The target is a response regulator receiver domain-containing protein from Pedobacter.

Target sequence: MKKVYLIDDDEVFVFLTKRIIEKSNANVSIQVFTNGQDAIDHLMDIALDKDALPDVILLDLNMPVMDGWEFLEAYQYIEFANKRPDLYIVTSSISPHEIERAKHLKIVNEFIVKPLAKEKFIEIISNL

Starting minibinder: MKKRLTPAEREERERAARREISALFIARIRELRRAGKATPEEGVEVYSRHIAKLRAMLREIARQ

Here is the predicted structure of the unmutated complex.
Amino acid sequence: MKKVYLIDDDEVFVFLTKRIIEKSNANVSIQVFTNGQDAIDHLMDIALDKDALPDVILLDLNMPVMDGWEFLEAYQYIEFANKRPDLYIVTSSISPHEIERAKHLKIVNEFIVKPLAKEKFIEIISNL
Amino acid sequence: MKKRLTPAEREERERAARREISALFIARIRELRRAGKATPEEGVEVYSRHIAKLRAMLREIARQ
Repeated sequence: MKKVYLIDDDEVFVFLTKRIIEKSNANVSIQVFTNGQDAIDHLMDIALDKDALPDVILLDLNMPVMDGWEFLEAYQYIEFANKRPDLYIVTSSISPHEIERAKHLKIVNEFIVKPLAKEKFIEIISNL
Repeated sequence: MKKRLTPAEREERERAARREISALFIARIRELRRAGKATPEEGVEVYSRHIAKLRAMLREIARQ
């Protein structure tokens, strides 16, 4: 079973993403964090447990408490017992500045503008 | 010391410990970045130090 973390405070997007997972017939579990701080707390707690690590992180940039850029600032230093999760930015922003910034981060696999299409989700899971 | 934490009390203490340590870690990283000293080596070292402290706190909570 593939494990996905969705870090996004948008309840509508979370609902739609869960539906995509259901319709894709992928053997996938999802865990949702509504801000970056809760996600960092959790990741620091489980980083050395190779069996608890997510395979994929889907990260929004616009969130309360700790936004996606602030999350990445801390996340980059977390040491994982095994391969670091594949991380995708999935956000409403079409800012060329943010897109270019993301391209220079080795820990970011891809910058995806919402909505997240079913075909794109299947591609992400197939790359695991 | 005969009093033991209930499961709910233990969970709350663990949650508080995680937040305290992550907040300190994040604050330290931001200080290093503002000072221009946030190298990969320094950042990982800061992370390692904070994780060691968190694990010690969690072990102590588990003993109660």

All structures and outcomes here are predicted by computation, and none has been checked in an experiment.

## Design 1: S22G

Problem: What does S22G, in the binder's first helix, do to the interaction?

Solution: The modelled interaction gets weaker. S22 hydrogen-bonds to the target's Q37 and D41, which glycine only grazes. The binder's I26 gains contact with the target's I40, but its F25 loses the target's Y77 and its R19 stops resting against the target's D41. The missing hydrogen bonds may contribute in this setting. We keep the starting design.

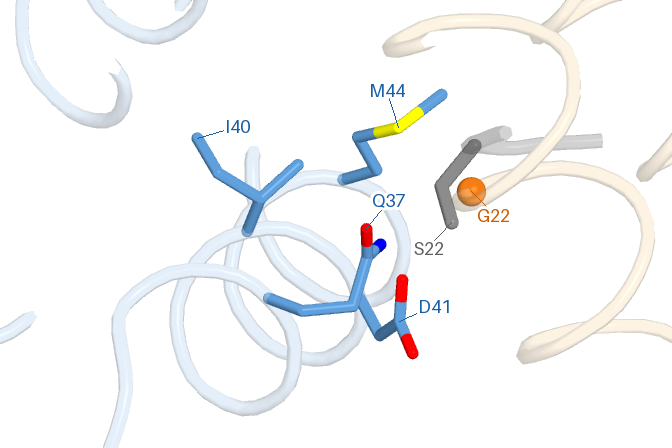
S22G near the target's Q37, I40, D41 and M44, with the old side chain gray, the new one orange and target residues blue. Here and below, any dashes link polar atoms that lie close in one sampled model; only those that persist from model to model count as bonds in the text.

## Design 2: I26V, Y47Q, L58Y

Problem: How does I26V in the first helix combine with Y47Q and L58Y in the second?

Solution: The design is far inferior by the score, with no reliable binding geometry. Originally, I26 meets the target's M66, Y47 lies against its M44, Y77, I78 and E79, and L58 skims its D45. We cannot tell which change is responsible, and all three are dropped.

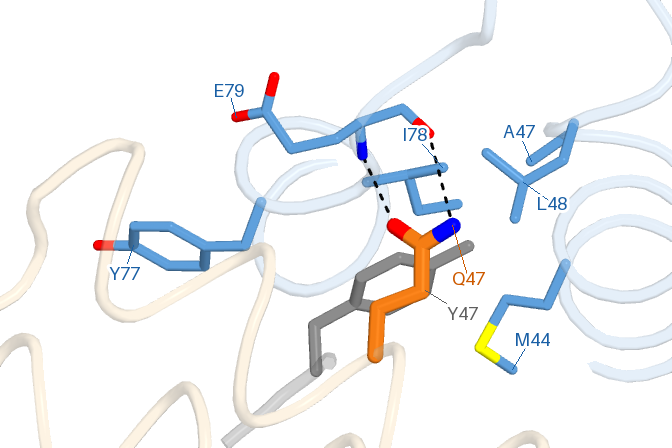
Y47Q with the target's M44, Y77, I78 and E79.

## Design 3: R30L

Problem: What happens with R30L, in the first helix?

Solution: The predicted interaction weakens. R30 forms a salt bridge with the target's E70. Leucine reaches the target's E70 and E73 but cannot pair with their charges, a likely cost. The binder's R19 and F25 also lose some packing, although its I26 gains some. Arginine stays.

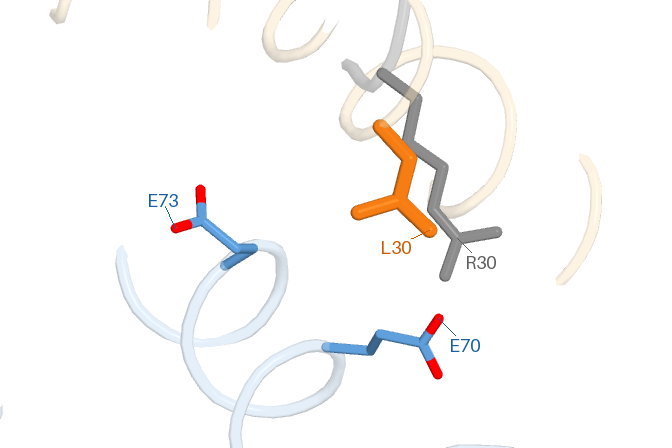
R30L beside the target's E70 and E73.

## Design 4: L58Y

Problem: How does L58Y, late in the second helix, fare alone?

Solution: The modelled interaction is much weaker, and the binder's placement becomes uncertain. L58 only brushes the target's D45, so the bulkier ring may disturb that edge of the site. This substitution could by itself account for design 2. We discard it.

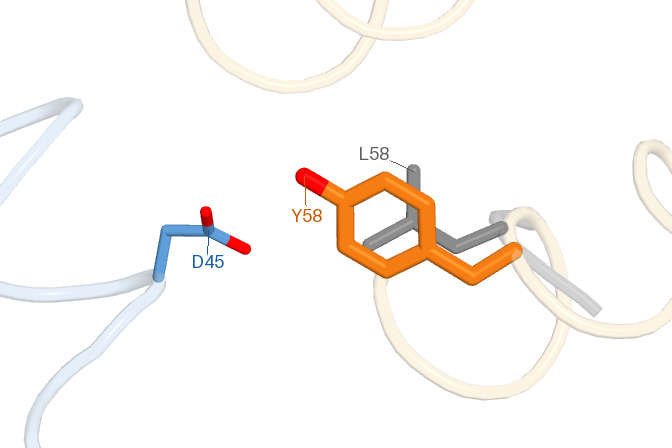
L58Y near the target's D45, overlaid on the earlier pose.

## Design 5: F25W, Y47L

Problem: What comes of changing an aromatic residue in each helix, with F25W and Y47L?

Solution: The pair is far inferior by the score and yields no dependable complex. F25 nestles against the target's M44, A74 and Y77, and Y47 shares that largely hydrophobic patch. Tryptophan may be too large, or leucine may fit poorly, but the effects are not separated. Neither is kept.

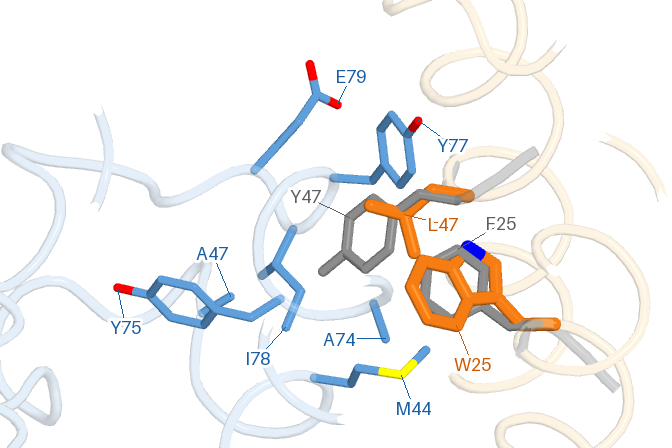
F25W and Y47L by the target's M44, A74, Y77 and I78, overlaid on the earlier pose.

## Design 6: I21L

Problem: Does swapping isomers with I21L, in the first helix, matter?

Solution: The predicted interaction gets much weaker, with no convincing placement. I21 makes only glancing contact with the target's M44, so the contacts do not explain an effect this large. The starting design remains the best so far.

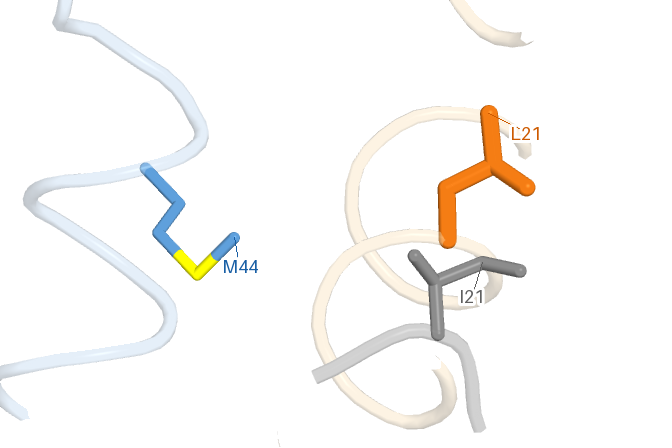
I21L next to the target's M44.

## Design 7: I26V, R33I

Problem: What do I26V and R33I do together in the first helix?

Solution: By the score, the result is far inferior, and its geometry is unresolved. Valine shortens the side chain facing the target's M66, while isoleucine cannot reproduce R33's salt bridge to the target's E73. The lost charge is a plausible cause, though it is not isolated here. Both are set aside.

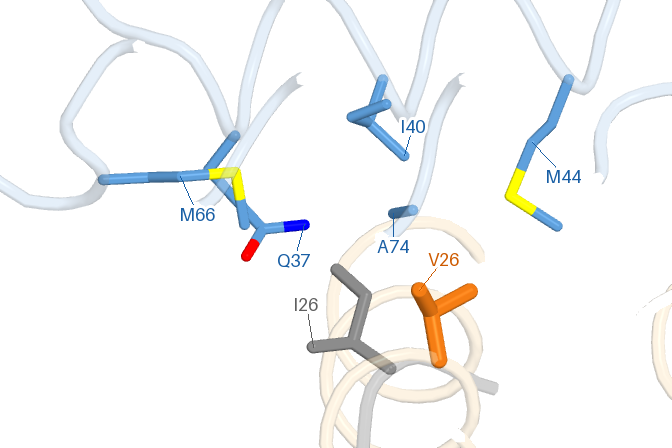
I26V among the target's I40, M44 and M66, overlaid on the earlier pose.

## Design 8: S22G, V44A, I51V

Problem: What if three side chains shrink, through S22G in the first helix and V44A and I51V in the second?

Solution: The modelled interaction gets stronger. G22 again gives up the hydrogen bonds, A44 draws back from the target's E79, and V51 from its M44. Meanwhile, the binder's F25 and I26 gain the target's I40, and its L54 reaches the target's D45. Losses include the hydrogen bond from binder S48 to target E79 and the contact of binder F25 with target Y77.

Smaller side chains may let the helices settle differently. Since S22G alone was unfavorable, the gain seems to need one or both of its companions. All three enter the best design so far.

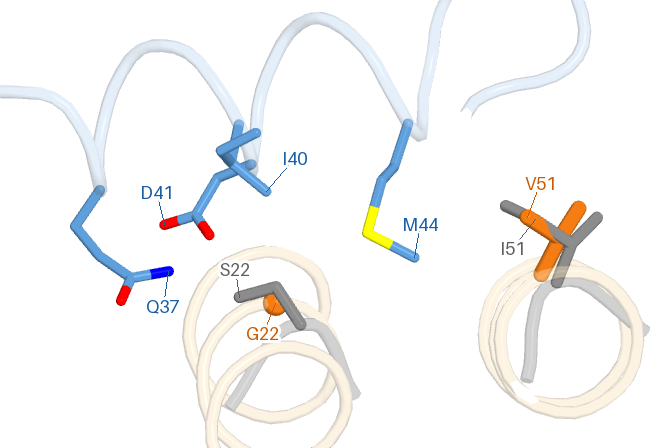
S22G and I51V with the target's Q37, I40, D41 and M44.

## Design 9: A23Q

Problem: What is the effect of A23Q, in the first helix?

Solution: This design is superior by the score. Alanine hardly reaches the target's Q37 and D41, whereas glutamine lies against Q37. A longer polar side chain probably suits this polar edge by adding contact without a hydrophobic mismatch. A23Q is carried forward.

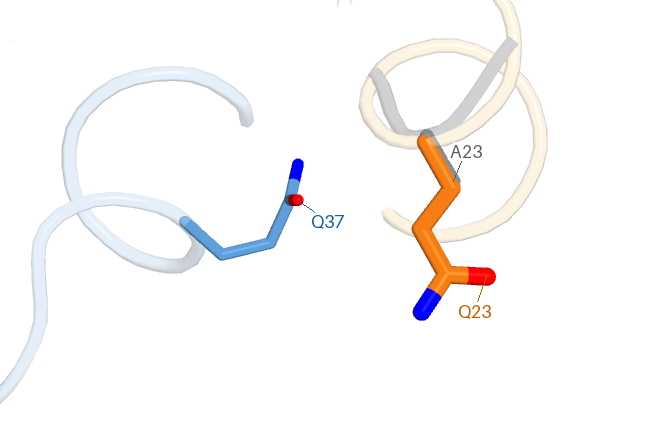
A23Q beside the target's Q37.

## Design 10: R33M

Problem: How does R33M, near the end of the first helix, compare?

Solution: The modelled interaction becomes much weaker, and no trustworthy pose emerges. Methionine is long and flexible, but it cannot form arginine's salt bridge with the target's E73. Together with design 7, this suggests that the charged, hydrogen-bonding tip matters. We retain R33.

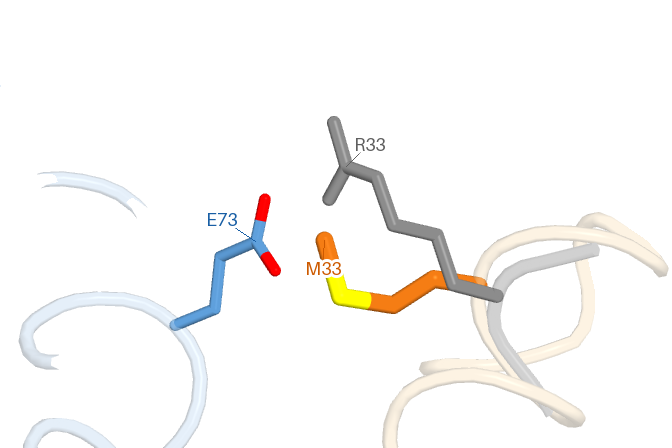
R33M beside the target's E73.

## Design 11: R18N, F25V, R33K

Problem: What follows from R18N, F25V and R33K, all in the first helix?

Solution: The trio is far inferior by the score, leaving the binding mode unclear. Asparagine lacks the charge that pairs R18 with the target's D45, and valine lacks the ring that covers its I40, M44 and A74. Lysine keeps a positive charge, but we cannot judge it separately. None is adopted.

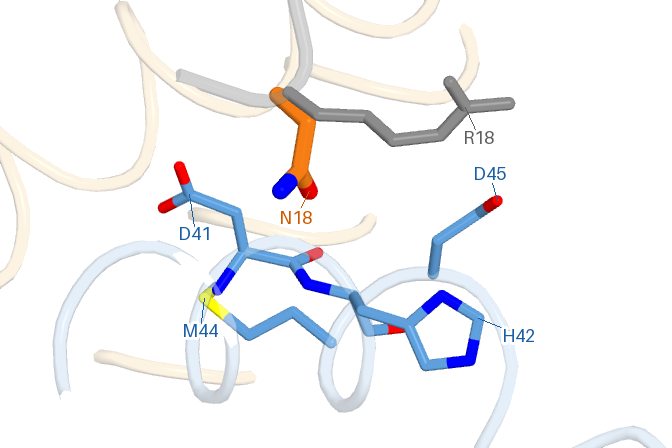
R18N near the target's D41 and D45, overlaid on the earlier pose.

## Design 12: R19A, R33A, G43K

Problem: How do R19A and R33A in the first helix work with G43K in the second?

Solution: Predicted binding is much weaker, without a credible docked structure. The alanines remove R19's salt bridges to the target's D38 and D41 and R33's to its E73. Lysine adds bulk where G43 skirts the target's Y77. Lost charge pairing is a reasonable suspect, and design 9 remains the best so far.

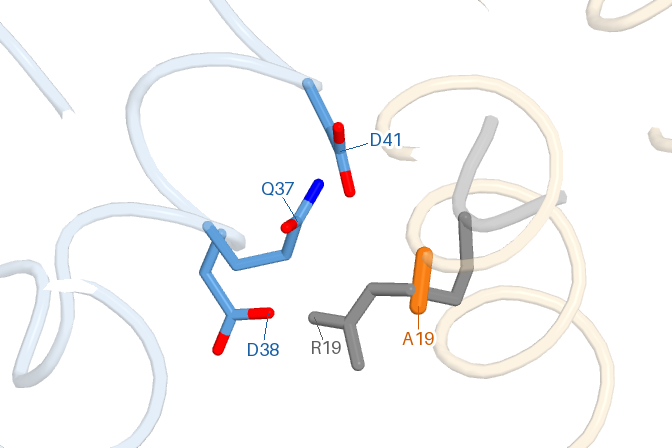
R19A with the target's Q37, D38 and D41.

## Design 13: I26E, P40K, L54A

Problem: What about I26E in the first helix, plus P40K and L54A in the second?

Solution: The modelled interaction weakens greatly, and the pose is in doubt. Glutamate puts a charge where I26 meets the target's hydrophobic I40 and M66, probably a poor match. L54A also trims a contact with the target's D45, and P40K alters a residue at the fringe of its Y77. The blame cannot be divided, and we keep none.

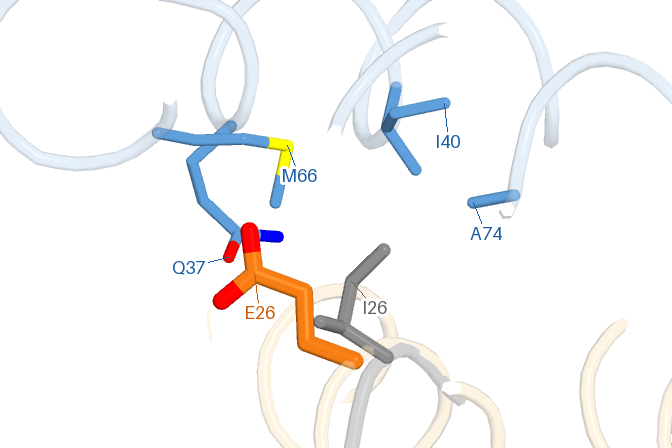
I26E near the target's I40 and M66, overlaid on the earlier pose.

## Design 14: Y47E

Problem: What does Y47E do in the second helix?

Solution: It is far inferior by the score, and the complex cannot be placed with confidence. Y47 contacts the target's M44, Y77, I78 and E79. Glutamate would bring a negative charge next to both hydrophobic side chains and the acidic E79, which is probably unfavorable. It is dropped.

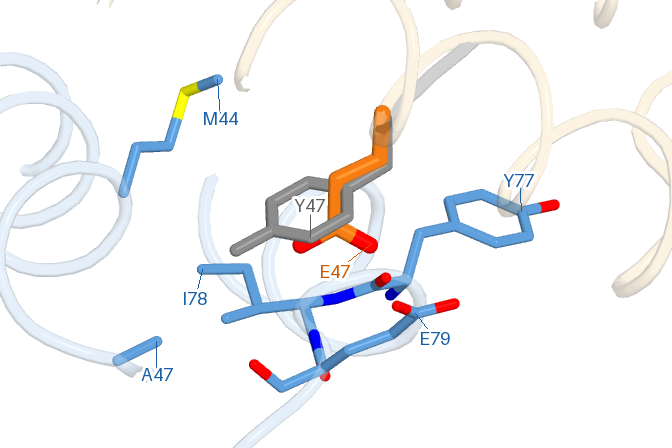
Y47E by the target's M44, Y77, I78 and E79, overlaid on the earlier pose.

## Design 15: Y47Q

Problem: And what does Y47Q do at the same position?

Solution: The modelled interaction strengthens. Glutamine keeps contact with the target's M44, I78 and E79 and adds a hydrogen bond to the backbone of E79. It leaves the target's Y77, but the binder's F25 now meets both Y77 and I78. Binder R30 gains a salt bridge to target E73, while binder A38 loses its backbone hydrogen bond to target Y77.

Glutamine is nearly the same shape as glutamate, so its neutral, hydrogen-donating amide likely makes the difference. Y47Q, obscured by its companions in design 2, joins the best design so far.

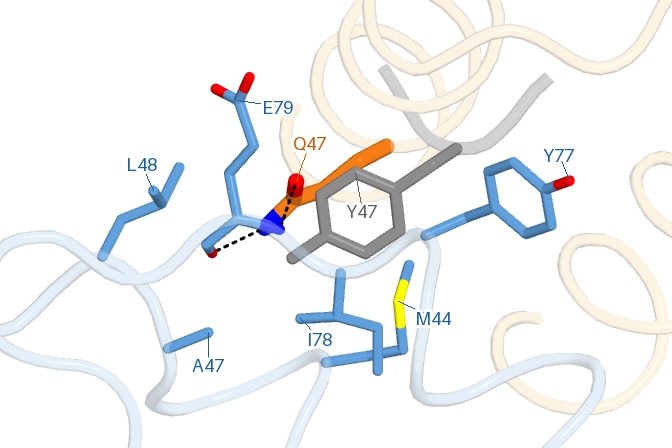
Y47Q among the target's M44, Y77, I78 and E79.

## Design 16: R18V, I26M, L54R

Problem: How do R18V and I26M in the first helix fare with L54R in the second?

Solution: The score marks this design as far inferior, and no clear binding geometry appears. R18 and L54 both contact the target's D45, and an arginine at 54 may not replace the salt bridge from 18. Methionine also changes the shape facing the target's I40 and M66. The causes remain entangled, so we stay with design 15.

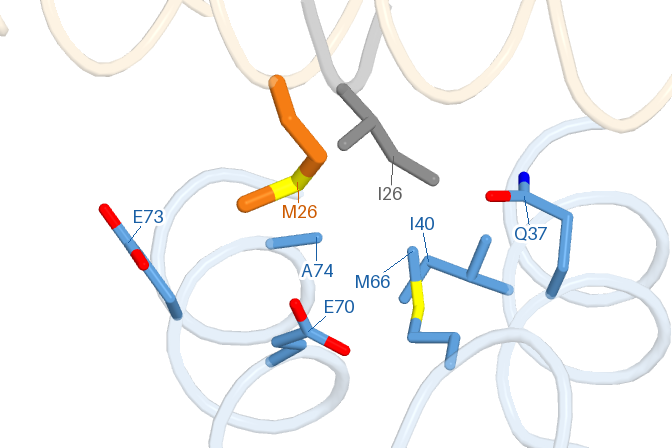
I26M with the target's I40, M66 and A74.

## Design 17: I26V, R59A

Problem: What results from I26V in the first helix and R59A in the second?

Solution: The predicted interaction gets stronger. Valine keeps isoleucine's contacts with the target's I40 and M66, and position 59 has no steady target contact before or after. The contacts therefore do not explain the gain or show which substitution provides it. Valine is at least tolerated here, and both are carried forward.

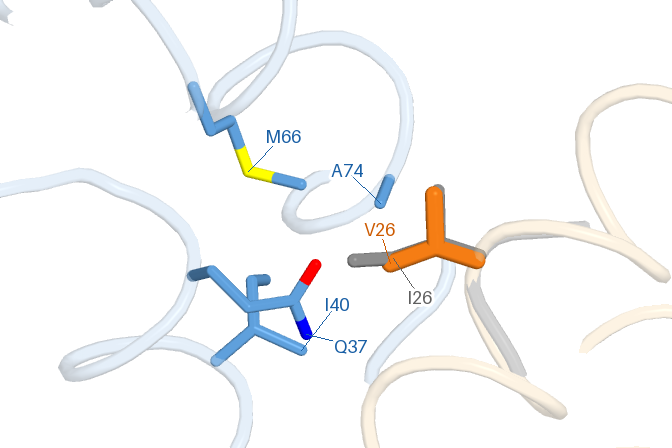
I26V with the target's I40, M66 and A74.

## Design 18: L58Y

Problem: How does L58Y behave in the current background?

Solution: The modelled interaction is much weaker. This time there is a pose to inspect: tyrosine presses against the target's D45 and hydrogen-bonds to it, while the binder's R18 loses its salt bridge to that residue. The new contact appears to displace a more valuable one. Leucine stays.

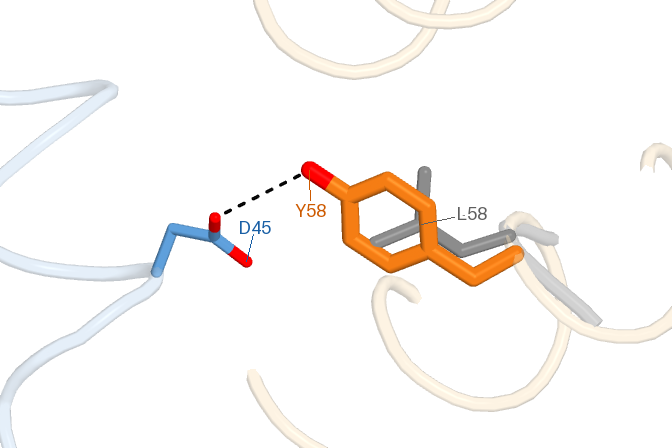
L58Y beside the target's D45.

## Design 19: I21V, H50W

Problem: What changes with I21V in the first helix and H50W in the second?

Solution: The design is about level by the score. Both positions only graze the target's M44, before and after, so even the large tryptophan adds no real packing. Neither substitution is taken up.

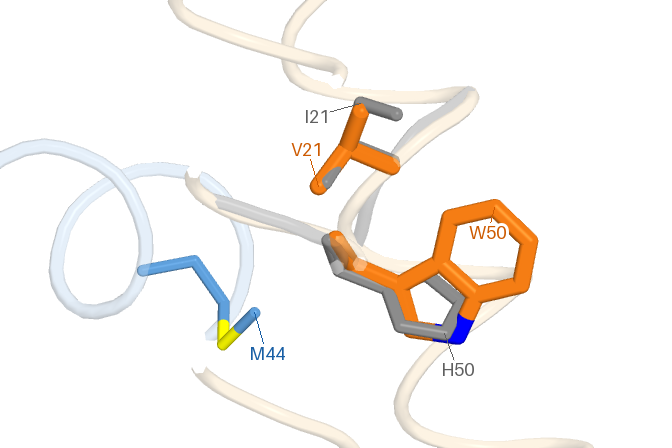
I21V and H50W near the target's M44.

## What this target wants

The best design overall is design 17, which carries S22G, A23Q, I26V, V44A, Y47Q, I51V and R59A. Its modelled interaction is much stronger than the starting design's, and its interface is confidently predicted.

Final sequence: MKKRLTPAEREERERAARREIGQLFVARIRELRRAGKATPEEGAEVQSRHVAKLRAMLAEIARQ

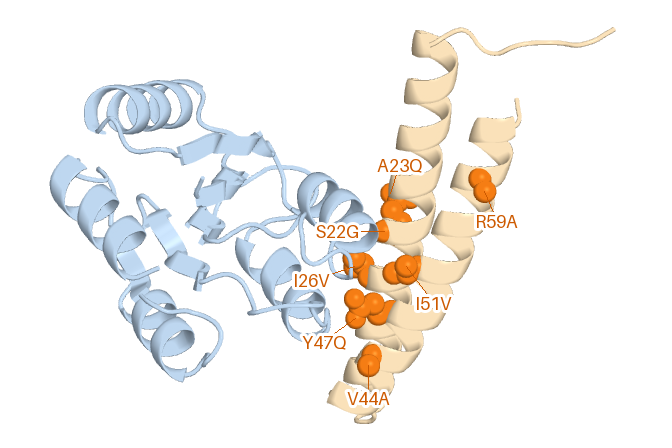
The final complex, with the target pale blue, the binder pale orange and the side chains that differ from the start as orange spheres.

The predictions favor a hydrophobic center flanked by arginines. In the center, the binder's F25 covers the target's M44, A74, Y77 and I78, with help from binder I29 and A38 at Y77. The binder's V26 meets the target's I40 and M66, and its V51 meets the target's M44 and L48. Phenylalanine at 25 and compact aliphatic residues at 26 and 51 suit this surface, although alternatives were only tried in combination.

Around the center, binder R18 pairs with target D45, R19 with target D38 and D41, and R30 with target E70. Binder R33 ends up hydrogen-bonded to the target's Y77 rather than paired with its E73. Every design that replaced one of these arginines fared worse, with the clearest evidence at 30 and 33.

The predictions also favor a neutral amide at binder position 47, where it reaches the backbone of the target's E79. Glutamine helped at 23 too, though its contact does not persist in the final model, and small residues at 22, 44 and 51 helped as a group. They disfavor an acid at 47, leucine at 21, and a tyrosine at 58 that appears to compete with R18 for the target's D45.